Q: What is the target, and what is the starting design?

A: The target is phosphopantetheine adenylyltransferase, an enzyme of coenzyme A biosynthesis, and the design is an 82-residue minibinder.

Target: MKHLAIYPGSFDPLTKGHLDILQRSLGLFDKVIIAIAVNSNKSTLFSIEERLGFIREVTKGMKGLEIDTFQGLTVDYCNKVGANSIIRGLRAVTDFDYEYAISLMNKKLAPNVETVFLMSSGEYSFISSTIVKEVARHGRDVSNQVPEIVSKALLKKLSQ

Starting design: MTLEEFAKKVLEKHFEYRGAKLSDKEPTIEVYEEDGKTYVDYTKDGFTVTAVQDKNGKALYATPYRDDYDDNVPSAAMRPND

All structures and outcomes here come from computational prediction, so real binding may differ.

Q: How does the binder sit?

A: His14 and Tyr17, on its first helix, lie against the target helix bearing Tyr98 and Met105. Its strands add Phe47 and Arg66 on target Tyr98, with Arg66 also pairing with target Asp95. A long binder loop follows: Asp70 hydrogen-bonds to the backbone of target Ser129 and Thr130, Val73 rests on target Pro8 and Arg88, and Arg79 forms a salt bridge with target Asp76. Each candidate is compared with the baseline, the best design so far.

Q: What happens with isoleucine in place of the binder's Val73?

A: The swap is predicted to be tolerated, with no real gain, so the baseline stays. Isoleucine keeps valine's contacts with target Pro8 and Arg88 and, being a carbon larger, also reaches Ile102.

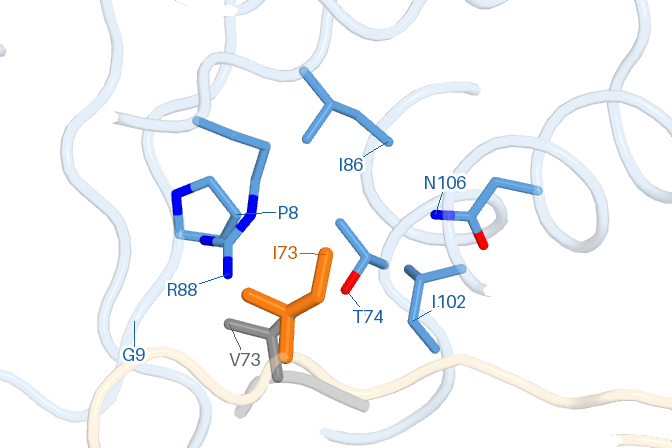
Isoleucine (orange) in place of binder Val73 (gray), with target residues in blue, including Pro8, Arg88 and Ile102. Dashes in these pictures mark polar contacts in a single prediction; the discussion ignores those that don't recur across predictions.

Q: And lysine in place of Arg79, in the binder's loop?

A: Predicted binding is essentially unchanged, and the swap is not kept. Lysine, also positive, preserves the salt bridge with target Asp76 and adds packing on target Leu73. Small contacts come and go elsewhere.

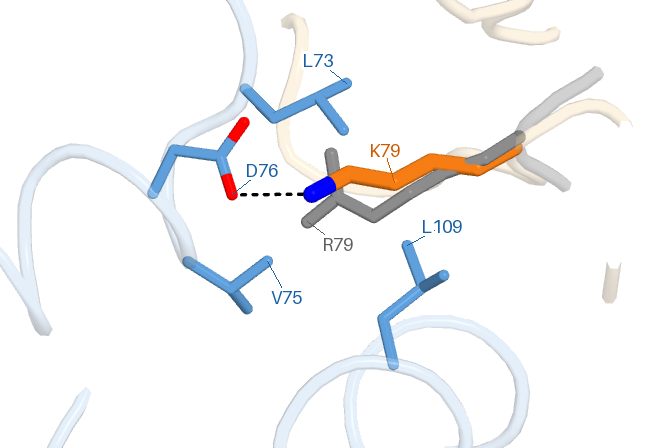
Lysine in place of binder Arg79, with target Leu73, Asp76 and Leu109.

Q: What about arginine in place of Ala77, in the same loop?

A: That candidate ranks far lower and is dropped. Alanine sits against target Met105, whereas with arginine the complex cannot be placed reliably. There are no trustworthy new contacts to read, but a long, charged side chain probably fits poorly against this nonpolar surface.

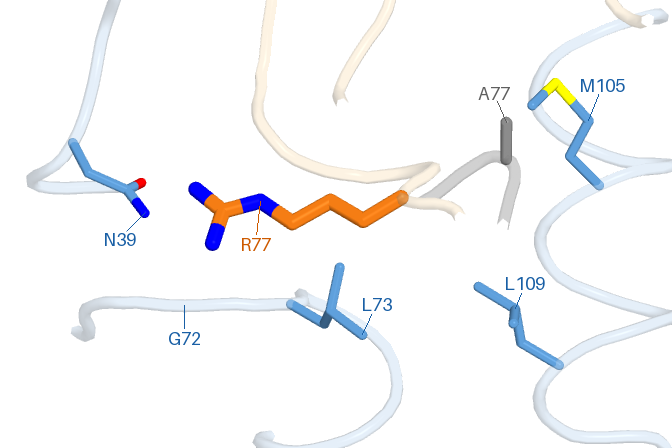
Arginine in place of binder Ala77, with target Leu73, Met105 and Leu109.

Q: How does the binder fare with glutamate in place of Asp70 together with isoleucine in place of Val73?

A: It is a better predicted binder, and both swaps enter the baseline. Glutamate retains aspartate's hydrogen bonds to the backbone of target Ser129 and Thr130. Its longer side chain also forms a salt bridge with target Arg91 and hydrogen bonds with Ser128 and Thr130. Isoleucine again reaches target Ile102. Since isoleucine alone made no difference, glutamate plausibly contributes, but it is not tried alone here, and the gain belongs to the pair.

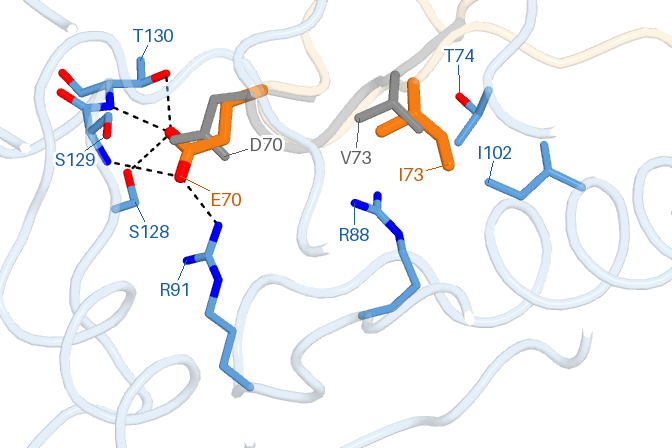
Glutamate in place of binder Asp70 and isoleucine in place of Val73, with target Arg88, Arg91, Ile102, Ser128 and Thr130.

Q: What does isoleucine in place of Pro64, on the binder's fourth strand, do?

A: Predicted binding is improved, and the swap is carried forward. In the baseline, proline packs against target Met105, while isoleucine only grazes Tyr98, Ile102 and Met105, so its own contacts do not explain the gain. Binder Ser75 does pick up a hydrogen bond to target Asn106. The benefit may be indirect, as isoleucine generally suits a strand better than proline does.

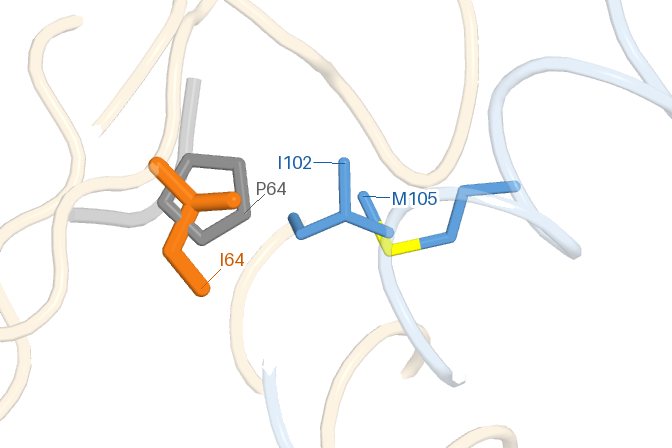
Isoleucine in place of binder Pro64, with target Ile102 and Met105.

Q: What about serine in place of Tyr32, on the binder's first strand, along with leucine in place of Glu70?

A: The pair is predicted to be severely damaging, and neither is kept. Tyrosine packs on and hydrogen-bonds to target Asn41, whereas the short serine makes no lasting contact. Leucine touches target Thr130 but cannot reproduce glutamate's salt bridge to Arg91 or its hydrogen bonds to Ser128, Ser129 and Thr130. Losing that polar network is a likely cost, though the two effects cannot be separated.

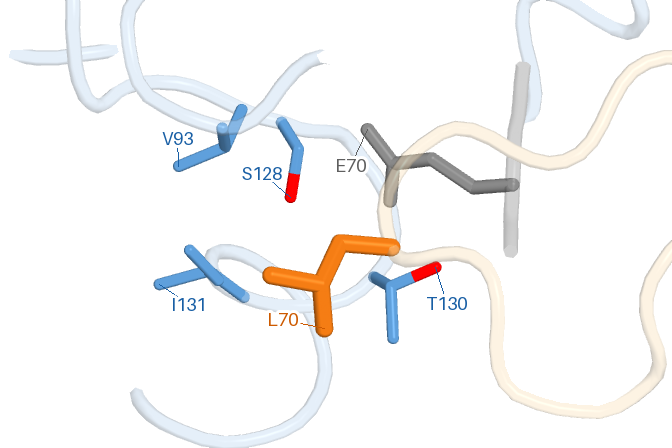
Leucine in place of binder Glu70, with the old binder laid onto the new pose and target Val93, Ser128, Thr130 and Ile131 drawn.

Q: How does lysine in place of the binder's Arg79 do on this baseline?

A: Here it ranks lower, so arginine stays. As before, lysine holds the salt bridge to target Asp76 and adds packing on Leu73. The contacts do not explain why the same swap now carries a cost.

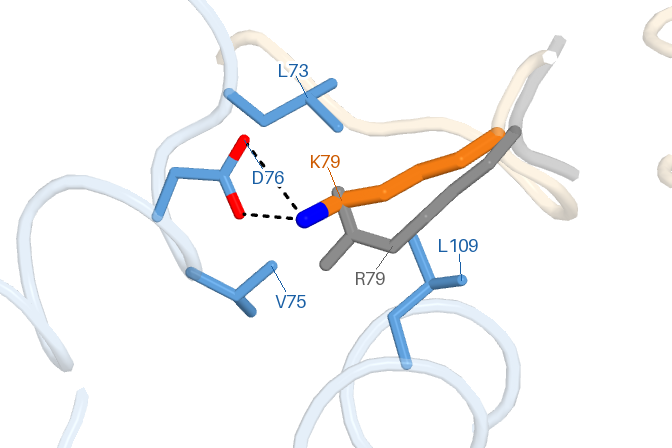
Lysine in place of binder Arg79, with target Leu73, Val75 and Asp76.

Q: And leucine in place of Arg18, on the binder's first helix?

A: This swap is predicted to be advantageous and joins the baseline. Arginine only brushes target Tyr98 and Ala101, while leucine settles against Tyr98. A compact hydrophobic side chain probably suits that aromatic ring better than a flexible, charged one. The gain comes even though binder Ser75 loses its packing on target Ile102 and its hydrogen bond to Asn106.

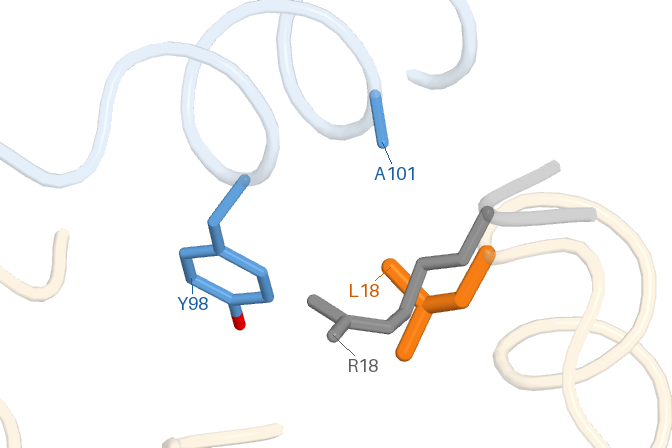
Leucine in place of binder Arg18, with target Tyr98 and Ala101.

Q: What comes of tryptophan in place of Tyr65, on the binder's fourth strand?

A: The candidate ranks about level with the baseline, which keeps tyrosine. Either ring lies against target Asn39, and the larger one finds no further partner. Elsewhere, binder Lys13 comes close to the like-charged target Lys108.

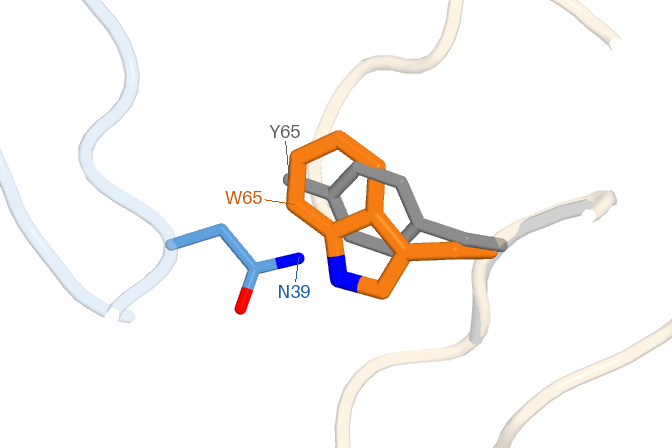
Tryptophan in place of binder Tyr65, with target Asn39.

Q: What if the binder goes back to valine in place of Ile73?

A: Predicted binding is sharply reduced, so isoleucine remains. Valine still touches target Pro8 and Arg88 and adds Gly9, while binder Lys13 again nears target Lys108. These contacts hardly account for so large a drop. The two residues ranked alike in the starting design, so isoleucine's value seems to depend on the swaps made since.

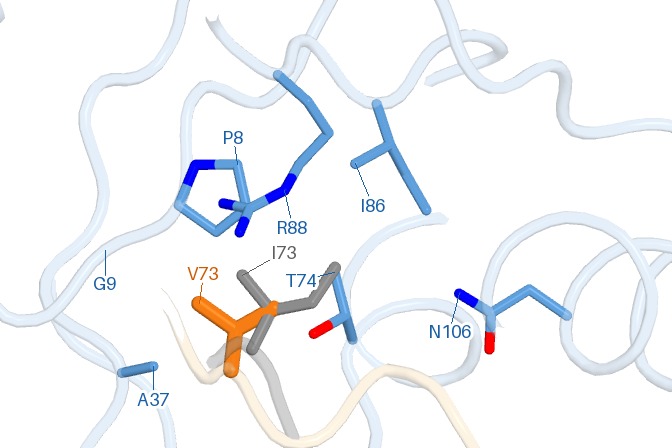
Valine in place of binder Ile73, with target Pro8, Gly9 and Arg88.

Q: And serine in place of that same Ile73?

A: This is a much poorer predicted binder and is set aside. Serine hydrogen-bonds to target Thr74 but gives up the packing on Pro8 and Arg88. The binder's first helix gains contacts with target Ala101 and Ile102, while binder Leu18, Pro74 and Ala77 lose theirs with target Tyr98, Phe70 and Met105, respectively. Taken with valine, this suggests that the current loop needs isoleucine's nonpolar bulk.

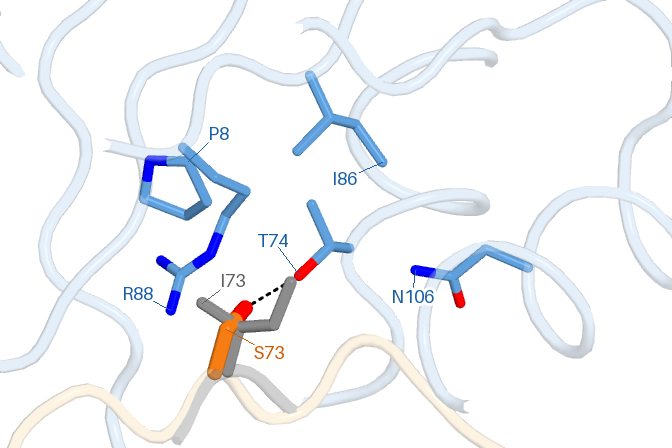
Serine in place of binder Ile73, with target Pro8, Thr74 and Arg88.

Q: What about tryptophan in place of Ser75, in the binder's loop?

A: It ranks far lower, and serine is retained. Serine makes only glancing contact with target Leu73, Ile102 and Asn106, whereas tryptophan presses against Ile86, Arg88 and Ile102. However, binder Pro74 loses target Phe70, binder Ala77 loses target Met105, and binder Asp41 loses target Asn41. The big ring appears to make its contacts by displacing its neighbours.

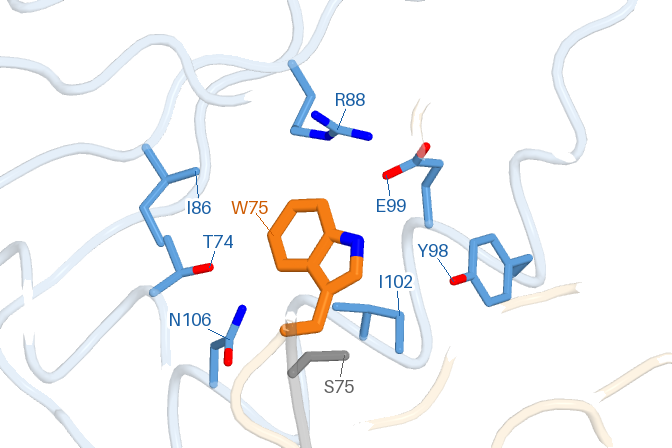
Tryptophan in place of binder Ser75, with target Ile86, Arg88, Ile102 and Asn106.

Q: With Leu18 now in the binder, what does lysine in place of Arg79 do?

A: It is predicted to be tolerated, without displacing the baseline. Arginine here pairs with target Asp76, packs on Leu109 and hydrogen-bonds to that residue's backbone. Lysine loses the hydrogen bond, keeps the rest and adds target Leu73. Across these backgrounds, lysine sometimes matches arginine but never beats it.

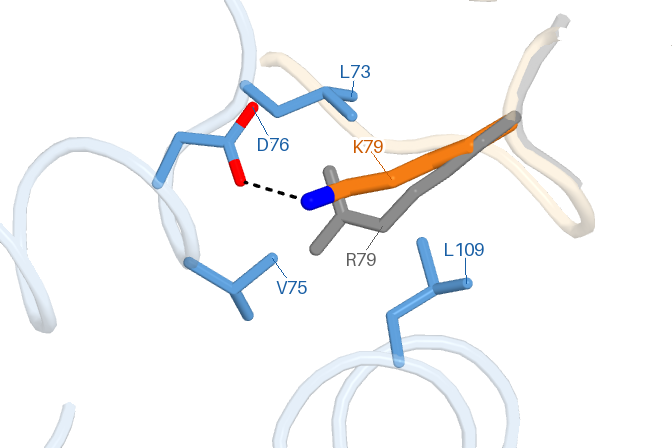
Lysine in place of binder Arg79, with target Leu73, Asp76 and Leu109.

Q: How about phenylalanine in place of the binder's Tyr17, plus asparagine in place of Arg79?

A: Together they reduce predicted binding, and neither is adopted. Phenylalanine keeps tyrosine's packing on target Leu104 and Met105 and adds Lys108. The short, neutral asparagine loses the salt bridge to target Asp76 and the hydrogen bond to Leu109, only skimming Leu73 and Leu109. That makes asparagine the likelier cause, but neither swap is tried alone.

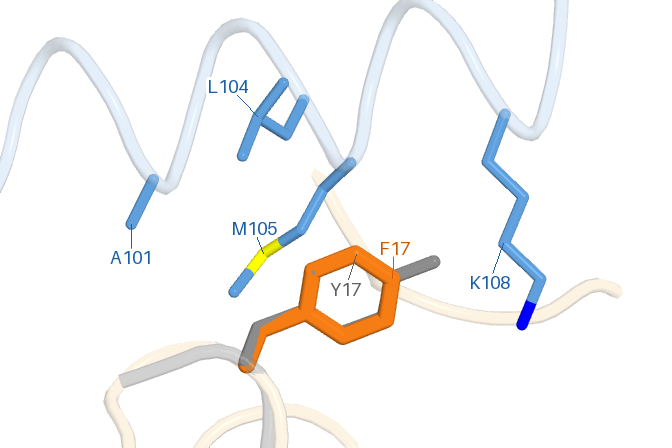
Phenylalanine in place of binder Tyr17, with target Ala101, Leu104, Met105 and Lys108.

Q: And methionine in place of Asn72, in the binder's loop?

A: The swap is predicted to be highly damaging, so asparagine stays. In the baseline it has only faint contact with target Lys42 and Tyr98. Methionine packs on Tyr98, but binder Glu70 loses its salt bridge with target Arg91. Asparagine may help shape the loop so that its neighbours meet their partners.

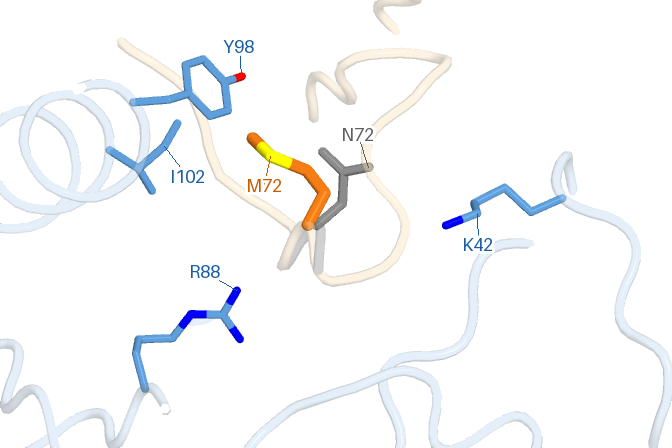
Methionine in place of binder Asn72, with target Lys42, Arg88, Tyr98 and Ile102.

Q: Which design is best overall?

A: The one with leucine in place of Arg18, isoleucine in place of Pro64, glutamate in place of Asp70 and isoleucine in place of Val73. It is a far better predicted binder than the start, and its interface is modelled with confidence.

Final design: MTLEEFAKKVLEKHFEYLGAKLSDKEPTIEVYEEDGKTYVDYTKDGFTVTAVQDKNGKALYATIYRDDYEDNIPSAAMRPND

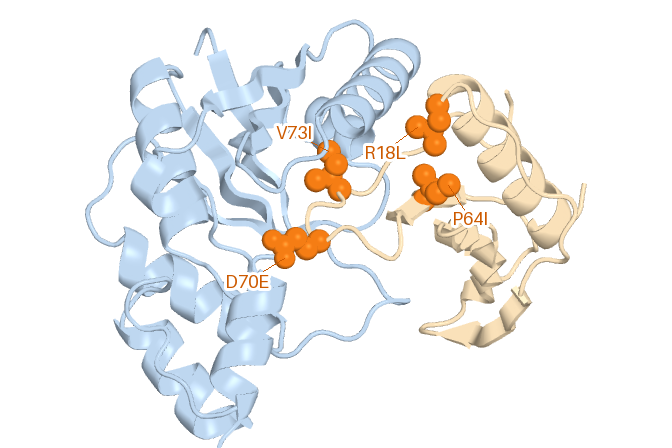
The whole final complex, with the target pale blue, the binder pale orange and the side chains that differ from the start as orange spheres.

Q: What does this target want from a binder?

A: The predictions favor nonpolar and aromatic packing along the target helix from Tyr98 to Met105, supplied by binder His14, Tyr17, Leu18, Phe47 and the small Ala77. Isoleucine is preferred to proline at binder position 64, despite little direct contact. In the binder's loop, they favor Ile73 against target Pro8 and Arg88, beside Pro74, whose backbone hydrogen-bonds to target Thr74.

Around that packing, the favored design matches charges. Binder Glu70 and Asp71 meet target Arg91, with Glu70 also bonding to Ser128 through Thr130, while binder Arg66 and Arg79 meet target Asp95 and Asp76.

The predictions argue against arginine at binder position 77, tryptophan at 75, methionine at 72 and, in the improved design, valine or serine at 73. Removing the charge at 70 or 79 also looks unfavorable, though each was seen only alongside another swap. Above all, they caution against adding a contact at the expense of the ones the loop already makes.